Tuning a minibinder against a pyrophosphokinase

The target is 2-amino-4-hydroxy-6-hydroxymethyldihydropteridine pyrophosphokinase.

Target sequence: MSEVLQSSVSRETRVGIALGSNLGNRLRHLQEARDLLKNVAVPGSLIQAPVFQTEPVDCPDDSPDFYNTVVEIGYKGTPHDLLDATQAIEFRLGRTTVPVRNAPRVIDVDILYFGEERIEGEILDLPHPRLTSRRFVLQPLAEIRPDLILPGDQVSIAEHLRHLDSNEPPLVTVQAVW

Starting minibinder sequence: NQAMLEEAERLLRFGRYQIHQIEWLTPEERRAMRKDEAGRAELEKYEDKSDRLDARAAELAERLAQ

Predicted starting complex, target first:
Amino acid sequence: MSEVLQSSVSRETRVGIALGSNLGNRLRHLQEARDLLKNVAVPGSLIQAPVFQTEPVDCPDDSPDFYNTVVEIGYKGTPHDLLDATQAIEFRLGRTTVPVRNAPRVIDVDILYFGEERIEGEILDLPHPRLTSRRFVLQPLAEIRPDLILPGDQVSIAEHLRHLDSNEPPLVTVQAVW
Amino acid sequence: NQAMLEEAERLLRFGRYQIHQIEWLTPEERRAMRKDEAGRAELEKYEDKSDRLDARAAELAERLAQ
Repeated sequence: MSEVLQSSVSRETRVGIALGSNLGNRLRHLQEARDLLKNVAVPGSLIQAPVFQTEPVDCPDDSPDFYNTVVEIGYKGTPHDLLDATQAIEFRLGRTTVPVRNAPRVIDVDILYFGEERIEGEILDLPHPRLTSRRFVLQPLAEIRPDLILPGDQVSIAEHLRHLDSNEPPLVTVQAVW
Repeated sequence: NQAMLEEAERLLRFGRYQIHQIEWLTPEERRAMRKDEAGRAELEKYEDKSDRLDARAAELAERLAQ
């Protein structure tokens, strides 16, 4: 079999995306963002973690807790195409102004990793440079990709979570299936 | 011009994305960075990127108003 045609068919890349909300119906906002992500994902490719509750950081005293989760999708565009899409989702669902420091947020849609891509750009860095230092990402990601080793890394997500040196409290599961 | 409007909105979203990166710091990291000049300079990096993107968006918006 010496004649394997080099197809120009785009291949699916697995990309990780963190979702967060601490304003209004937080679970509904996460569901809406996930559904919009399905529109840009390869059909049937989405994997989702449970939804967890986290305490808001440096927010006004009466700020609601965040609901946080992670999804992974198959994607055929470029990293910057995905950034355009995720930021358009945030805008569509109500992120219309820069908040006063740590104000409650309708939805955050953050790119965590994009296959094996390593990018240090003016607008986008991938894998996200703080991915492995934040429990609100590591704990949900470990639920769906515990054995993932990011490009340029040598330990799995599960190992990063186990060794996390952070004062952040453990997350509480809010919704396992959503 | 619809293309100019769309680009201005895109630039504003990217500016907000830069500010959002500060929120990824842990409470401990933010406290430490506010206490020294190098840390404050790192925070200013994101603000400067956002300001440049906002300025480009404002320039397009000004042209649209003509």

Every structure and outcome here comes from computed predictions rather than from measurement.

The first step makes the binder mutations R16→I/E23→F. Taken alone, this variant may well bind less tightly than the starting design, our incumbent, according to the prediction. Both residues sit on the binder's first helix, where R16 grazes target R95 and E23 grazes target R105. The variant cannot be placed reliably on the target. Hydrophobic side chains may suit these charged surroundings poorly, but such light contacts explain little.

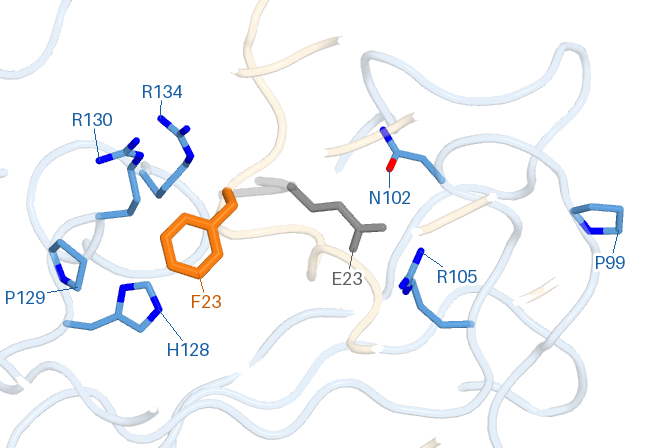
E23→F, with the old side chain in gray, the new one in orange, and target residues including R105, H128 and R134 in blue. These views use one predicted model apiece and draw its polar contacts as dashes; only those that persist from model to model count as bonds in the text.

S50→A, on the third helix, is predicted to render the binder more potent at binding the target. Serine has no consistent partner, and alanine only brushes target R101. Elsewhere, binder R13 gains a salt bridge to target D84, and binder R16 a hydrogen bond to the backbone of target V100. Alanine favors helices, so it may help indirectly by steadying the fold. This variant becomes the incumbent.

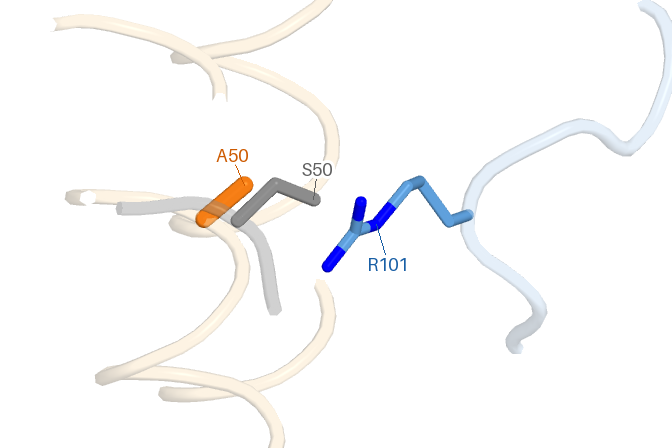
S50→A beside target R101.

Should A50→D be adopted, the target is expected to be held far more weakly. An aspartate near target R101 might look like a salt bridge in waiting, but no dependable complex emerges. With alanine ahead of both serine and aspartate, the position seems to prefer a small, uncharged helix former. A50 stays.

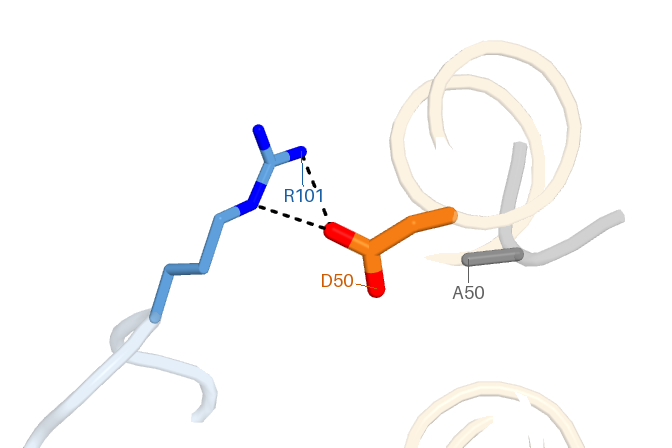
A50→D beside target R101.

If L12→V/E29→A is tested, the prediction is that it comes out behind the incumbent. On the first helix, leucine rests against target P99, a contact the shorter valine loses. Binder position 29, on the second helix, has no lasting contact either way. The salt bridge from binder R13 to target D84 also goes, although binder W24 gains a hydrogen bond to target H128. Lost reach at position 12 is a plausible cause, but the mutations are not tried separately.

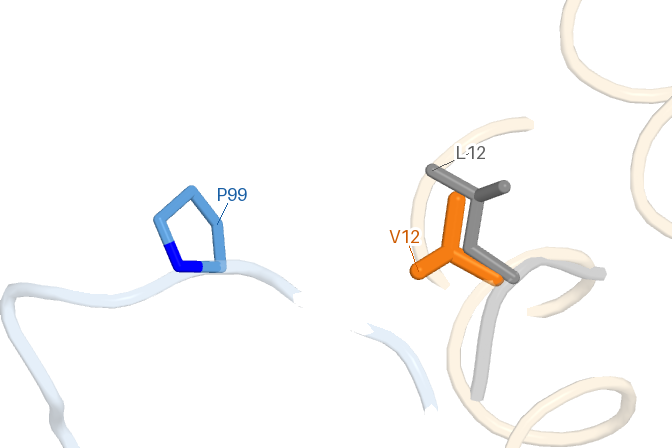
L12→V next to target P99.

The R16→Y/Q18→R variant may well bind far less tightly than the incumbent, the modelling suggests. In the incumbent, both first-helix residues hydrogen-bond to the target's backbone, R16 at V100 and A103, and Q18 at I123. Binder R16 also lies along target R101 and R105, despite their shared charge. The variant has no trustworthy bound structure, perhaps because backbone bonds need a geometry that the replacements cannot supply.

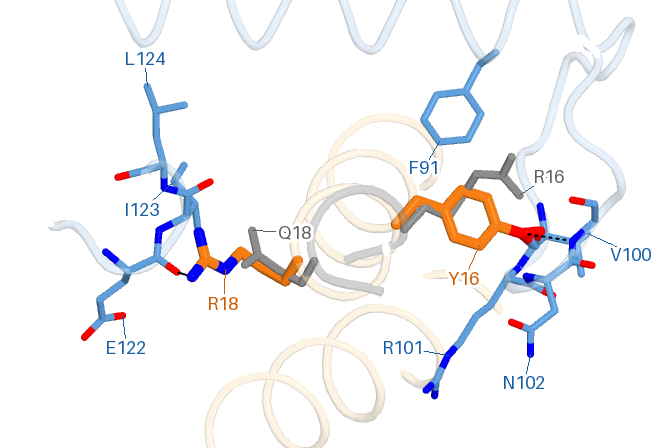
R16→Y/Q18→R among target residues including V100, R101, A103 and I123.

H20→R, on the first helix, leaves the binder's predicted potency about where it was. Histidine hydrogen-bonds to target R105 and D110, whereas arginine forms salt bridges with the target's acidic E90, D108 and D110. Binder Y17 and Q21 gain contacts too, but binder L12 leaves target P99, and the R13 and R16 bonds that arrived with A50 disappear. Gains and losses appear to cancel, and H20 is kept.

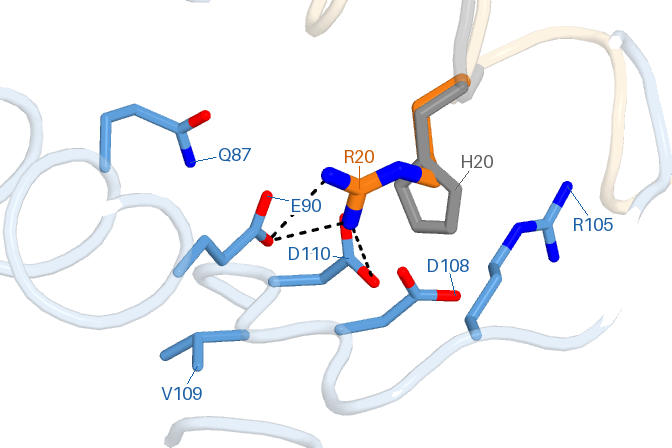
H20→R with target residues including E90, R105, D108 and D110.

Should L25→F/T26→I be adopted, the computed hold on the target will be about equally tight. Both positions lie in the loop after the first helix. Phenylalanine leans on target R130 as leucine does, while isoleucine keeps threonine's faint contact with target R134 and also skims target V57. The added bulk seems to do much the same job, and the incumbent stands.

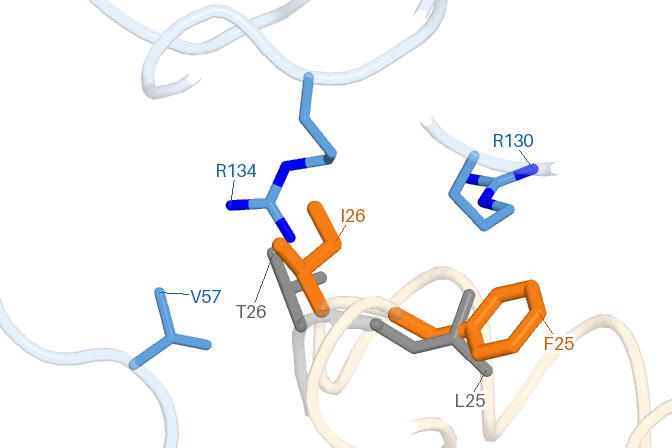
L25→F/T26→I with target V57, R130 and R134.

If R16→E/W24→L is tested, it is expected to finish behind the incumbent. W24, at the end of the binder's first helix, nestles among target L112, H128, R130, R134, F136 and V137 and hydrogen-bonds to target D110. Leucine keeps a backbone hydrogen bond to R134 but otherwise meets only target L131. Glutamate at binder position 16 forms salt bridges with target R101 and R105. A reasonable reading is that better charge pairing cannot repay the loss of the large ring.

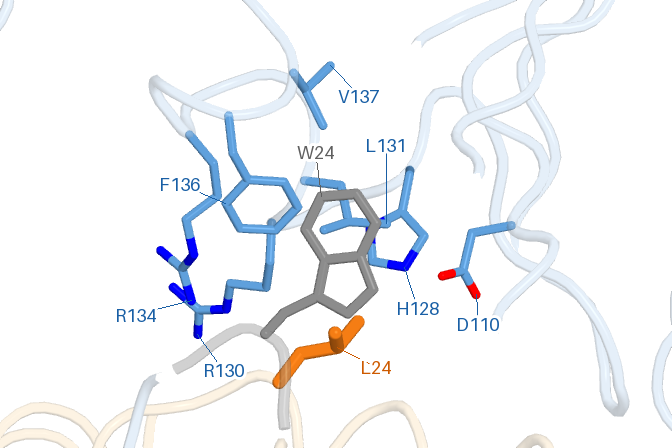
W24→L among target residues including H128, L131, R134 and F136.

Taken alone, the F14→D/Y46→V variant is predicted to bind far less tightly than the incumbent. F14, on the first helix, presses against target L83, D84 and I123, while aspartate finds no stable partner. On the third helix, Y46 lightly touches target D125, P129 and R130, and valine reaches only R130. The binder also docks differently. Placing an acid by a hydrophobic patch and another acid probably contributes.

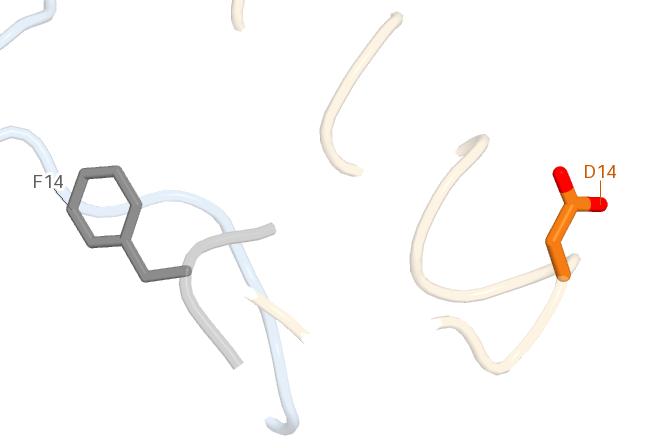
F14→D, with the old binder overlaid on the new pose and no target residue near enough to draw.

Q21→M/K49→L renders the modelled binder far less potent. Q21, on the first helix, hydrogen-bonds to target H128. K49, on the third, bonds to the backbone of target G121, lies against target E122 and forms a salt bridge with target D125. The variant's placement is too uncertain to read, but neither hydrophobic replacement is equipped to reproduce those polar bonds.

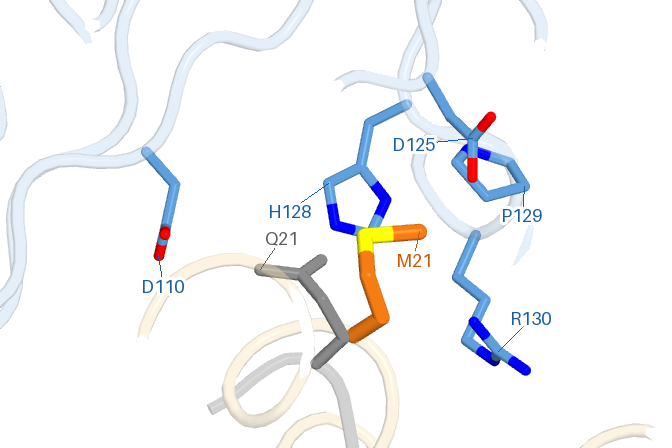
Q21→M with target residues including D125, H128 and P129.

Should L25→Y/E44→Q be adopted, the target is predicted to be held more tightly. In the binder's loop, tyrosine keeps leucine's packing against target R130 and adds a hydrogen bond to it. Position 44, on the third helix, has no persistent target contact before or after. Phenylalanine made no such bond earlier, which points to the hydroxyl as useful, though removing the charge at 44 could also matter. Both mutations pass into the new incumbent.

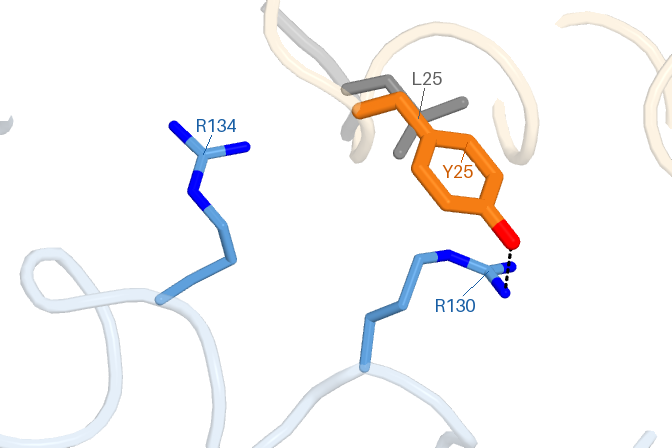
L25→Y beside target R130 and R134.

If L12→M is tested, its predicted binding should come out roughly level with the incumbent's. Methionine sits against target P99 just as leucine does. Given that valine lost this contact, sufficient length may matter more here than exact shape. L12 remains.

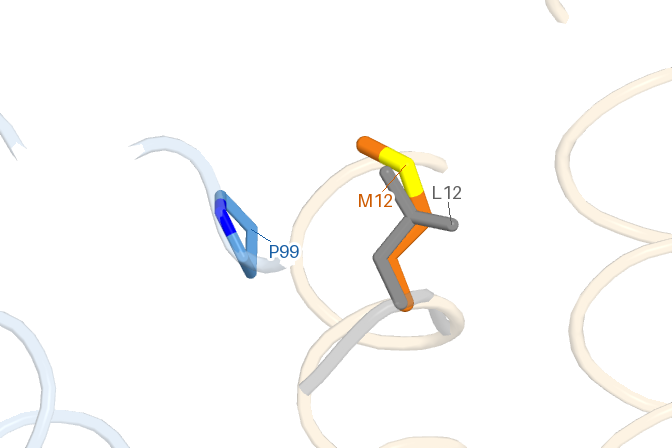
L12→M next to target P99.

By the computed comparison, Y17→Q/W24→E may well bind far less tightly than the incumbent. Y17, on the first helix, fits against target L83, Q87 and L124, whereas glutamine merely grazes target Q87 and I123. Glutamate at binder position 24 retains the backbone bond to target R134 but none of tryptophan's packing. The binder shifts, gaining some salt bridges and losing other contacts. Polar side chains appear to be poor substitutes for these rings, though the blame cannot be divided.

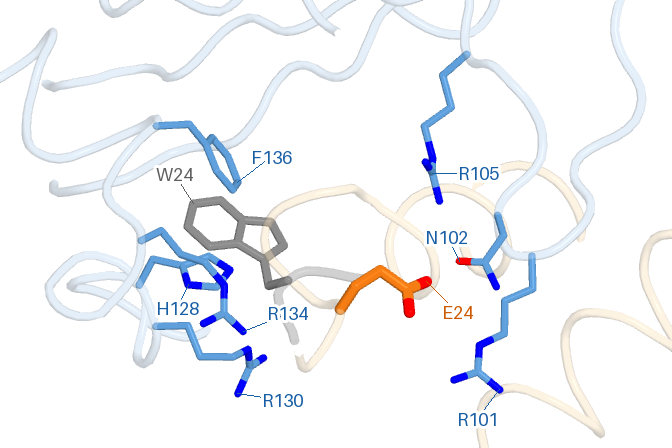
W24→E among target residues including H128, R130, R134 and F136.

Y17→M/T26→W is expected to render the binder far less potent. Methionine still meets target L83 and Q87 but trades target L124 for I123, and the loop's new tryptophan lies against target V57, R134 and E168. Meanwhile, binder Q18 and L53 lose their packing with target I123, and binder F14 with target D84. The new contacts look reasonable by themselves, so the cost may lie in disturbing established ones.

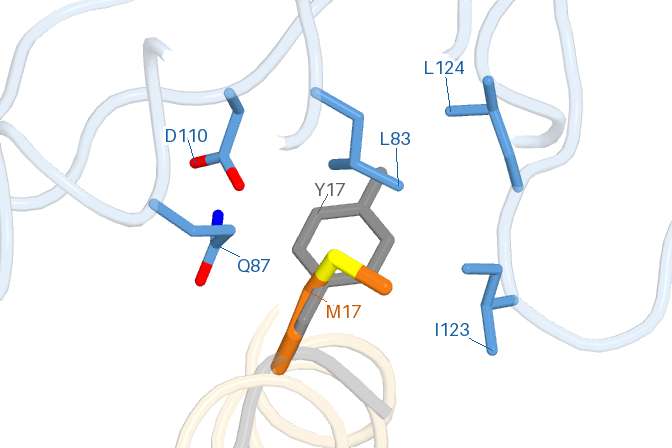
Y17→M with target L83, Q87, D110, I123 and L124.

Should W24→R be adopted, the modelled grip on the target will be far weaker. Arginine abandons the pocket lined by target L112, F136 and V137 for salt bridges with target E90, D108 and D110, which brings it near the positive target R105. This mutation comes alone, so it is the clearest evidence for the value of W24. Salt bridges apparently cannot replace a well-filled pocket here.

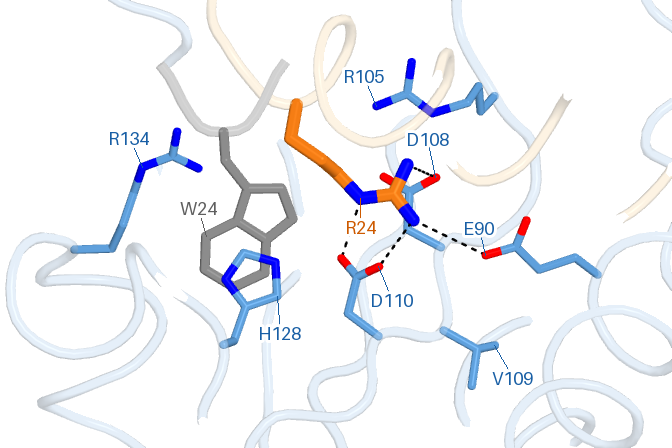
W24→R with target residues including E90, R105, D108 and D110.

If Y17→E/D51→Q is tested, it is predicted to fall far behind the incumbent. Glutamate hydrogen-bonds to target Q87, but it gives up tyrosine's packing and sits near target E90 and D110, which probably repel it. On the third helix, D51's salt bridge to target R101 dwindles to a passing touch with glutamine. Binder Q18 also lets go of target I123. Either mutation could contribute, and neither is kept.

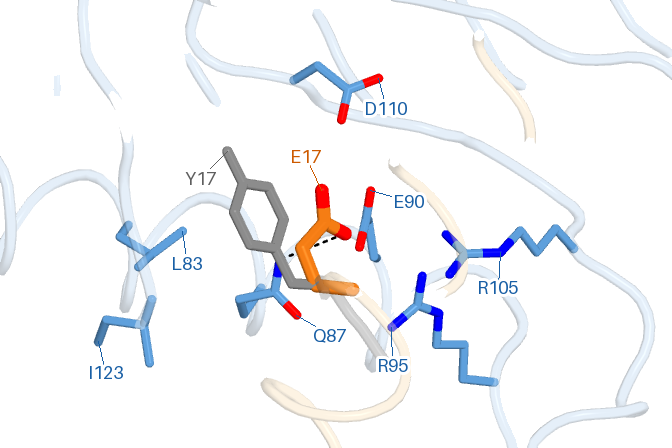
Y17→E among target residues including L83, Q87, E90 and D110.

Taken alone, the Q21→Y variant may well bind more tightly than the incumbent, going by the prediction. Glutamine offers a hydrogen bond to target H128. Tyrosine instead lies against target D125, H128 and P129 and bonds to the backbone of D125. Nearby, binder Y17 gains a bond to the backbone of target I111, although binder R16 and W24 each give up some contact. The ring seems to add packing while preserving a polar link, and the mutation is carried forward.

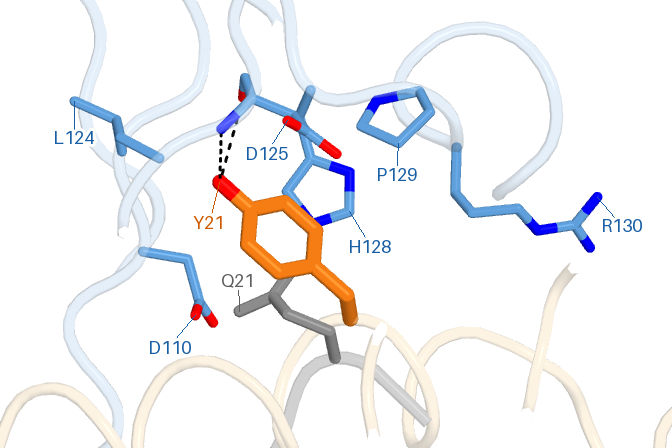
Q21→Y with target residues including D125, H128 and P129.

The best design overall carries Q21→Y/L25→Y/E44→Q/S50→A. It is predicted to bind far better than the start, and its interface is modelled with confidence.

Final sequence: NQAMLEEAERLLRFGRYQIHYIEWYTPEERRAMRKDEAGRAELQKYEDKADRLDARAAELAERLAQ

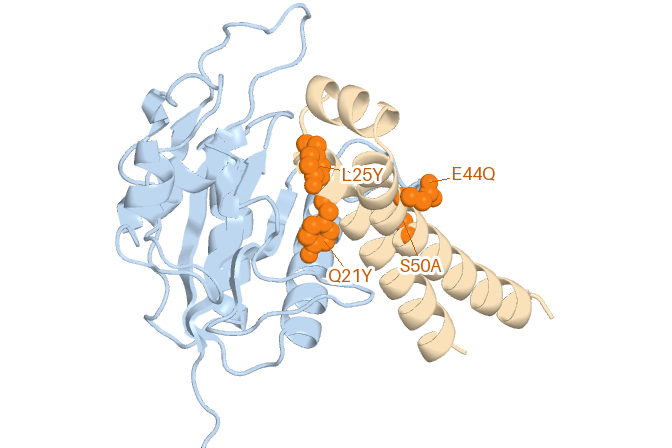
The final complex, with the target in pale blue, the binder in pale orange and side chains that differ from the start as orange spheres.

For this target, the predictions favor a row of aromatic side chains on the binder's first helix. F14 covers target L83 and I123, and W24 fills the pocket around target L112, F136 and V137. Y17 and Y21 combine packing with hydrogen bonds to the target's backbone, at I111 and D125 respectively. Just beyond the helix, Y25 rests on target R130, though its hydrogen bond is absent from the final model.

Around those rings, the favored design keeps polar partners: binder R16 and Q18 for the target's backbone, H20 for target D110, and R13, K49 and D51 for salt bridges to target D84, D125 and R101. Binder position 50 does best with alanine, position 12 accepts leucine or methionine, and position 20 tolerates arginine.

The predictions argue against arginine at 24 and aspartate at 50. On the less direct evidence of paired mutations, they also disfavor other replacements for the rings at 14, 17 and 24, and hydrophobic substitutes that cannot maintain polar bonds. Across these steps, a new salt bridge never makes up for a lost aromatic anchor in predicted binding.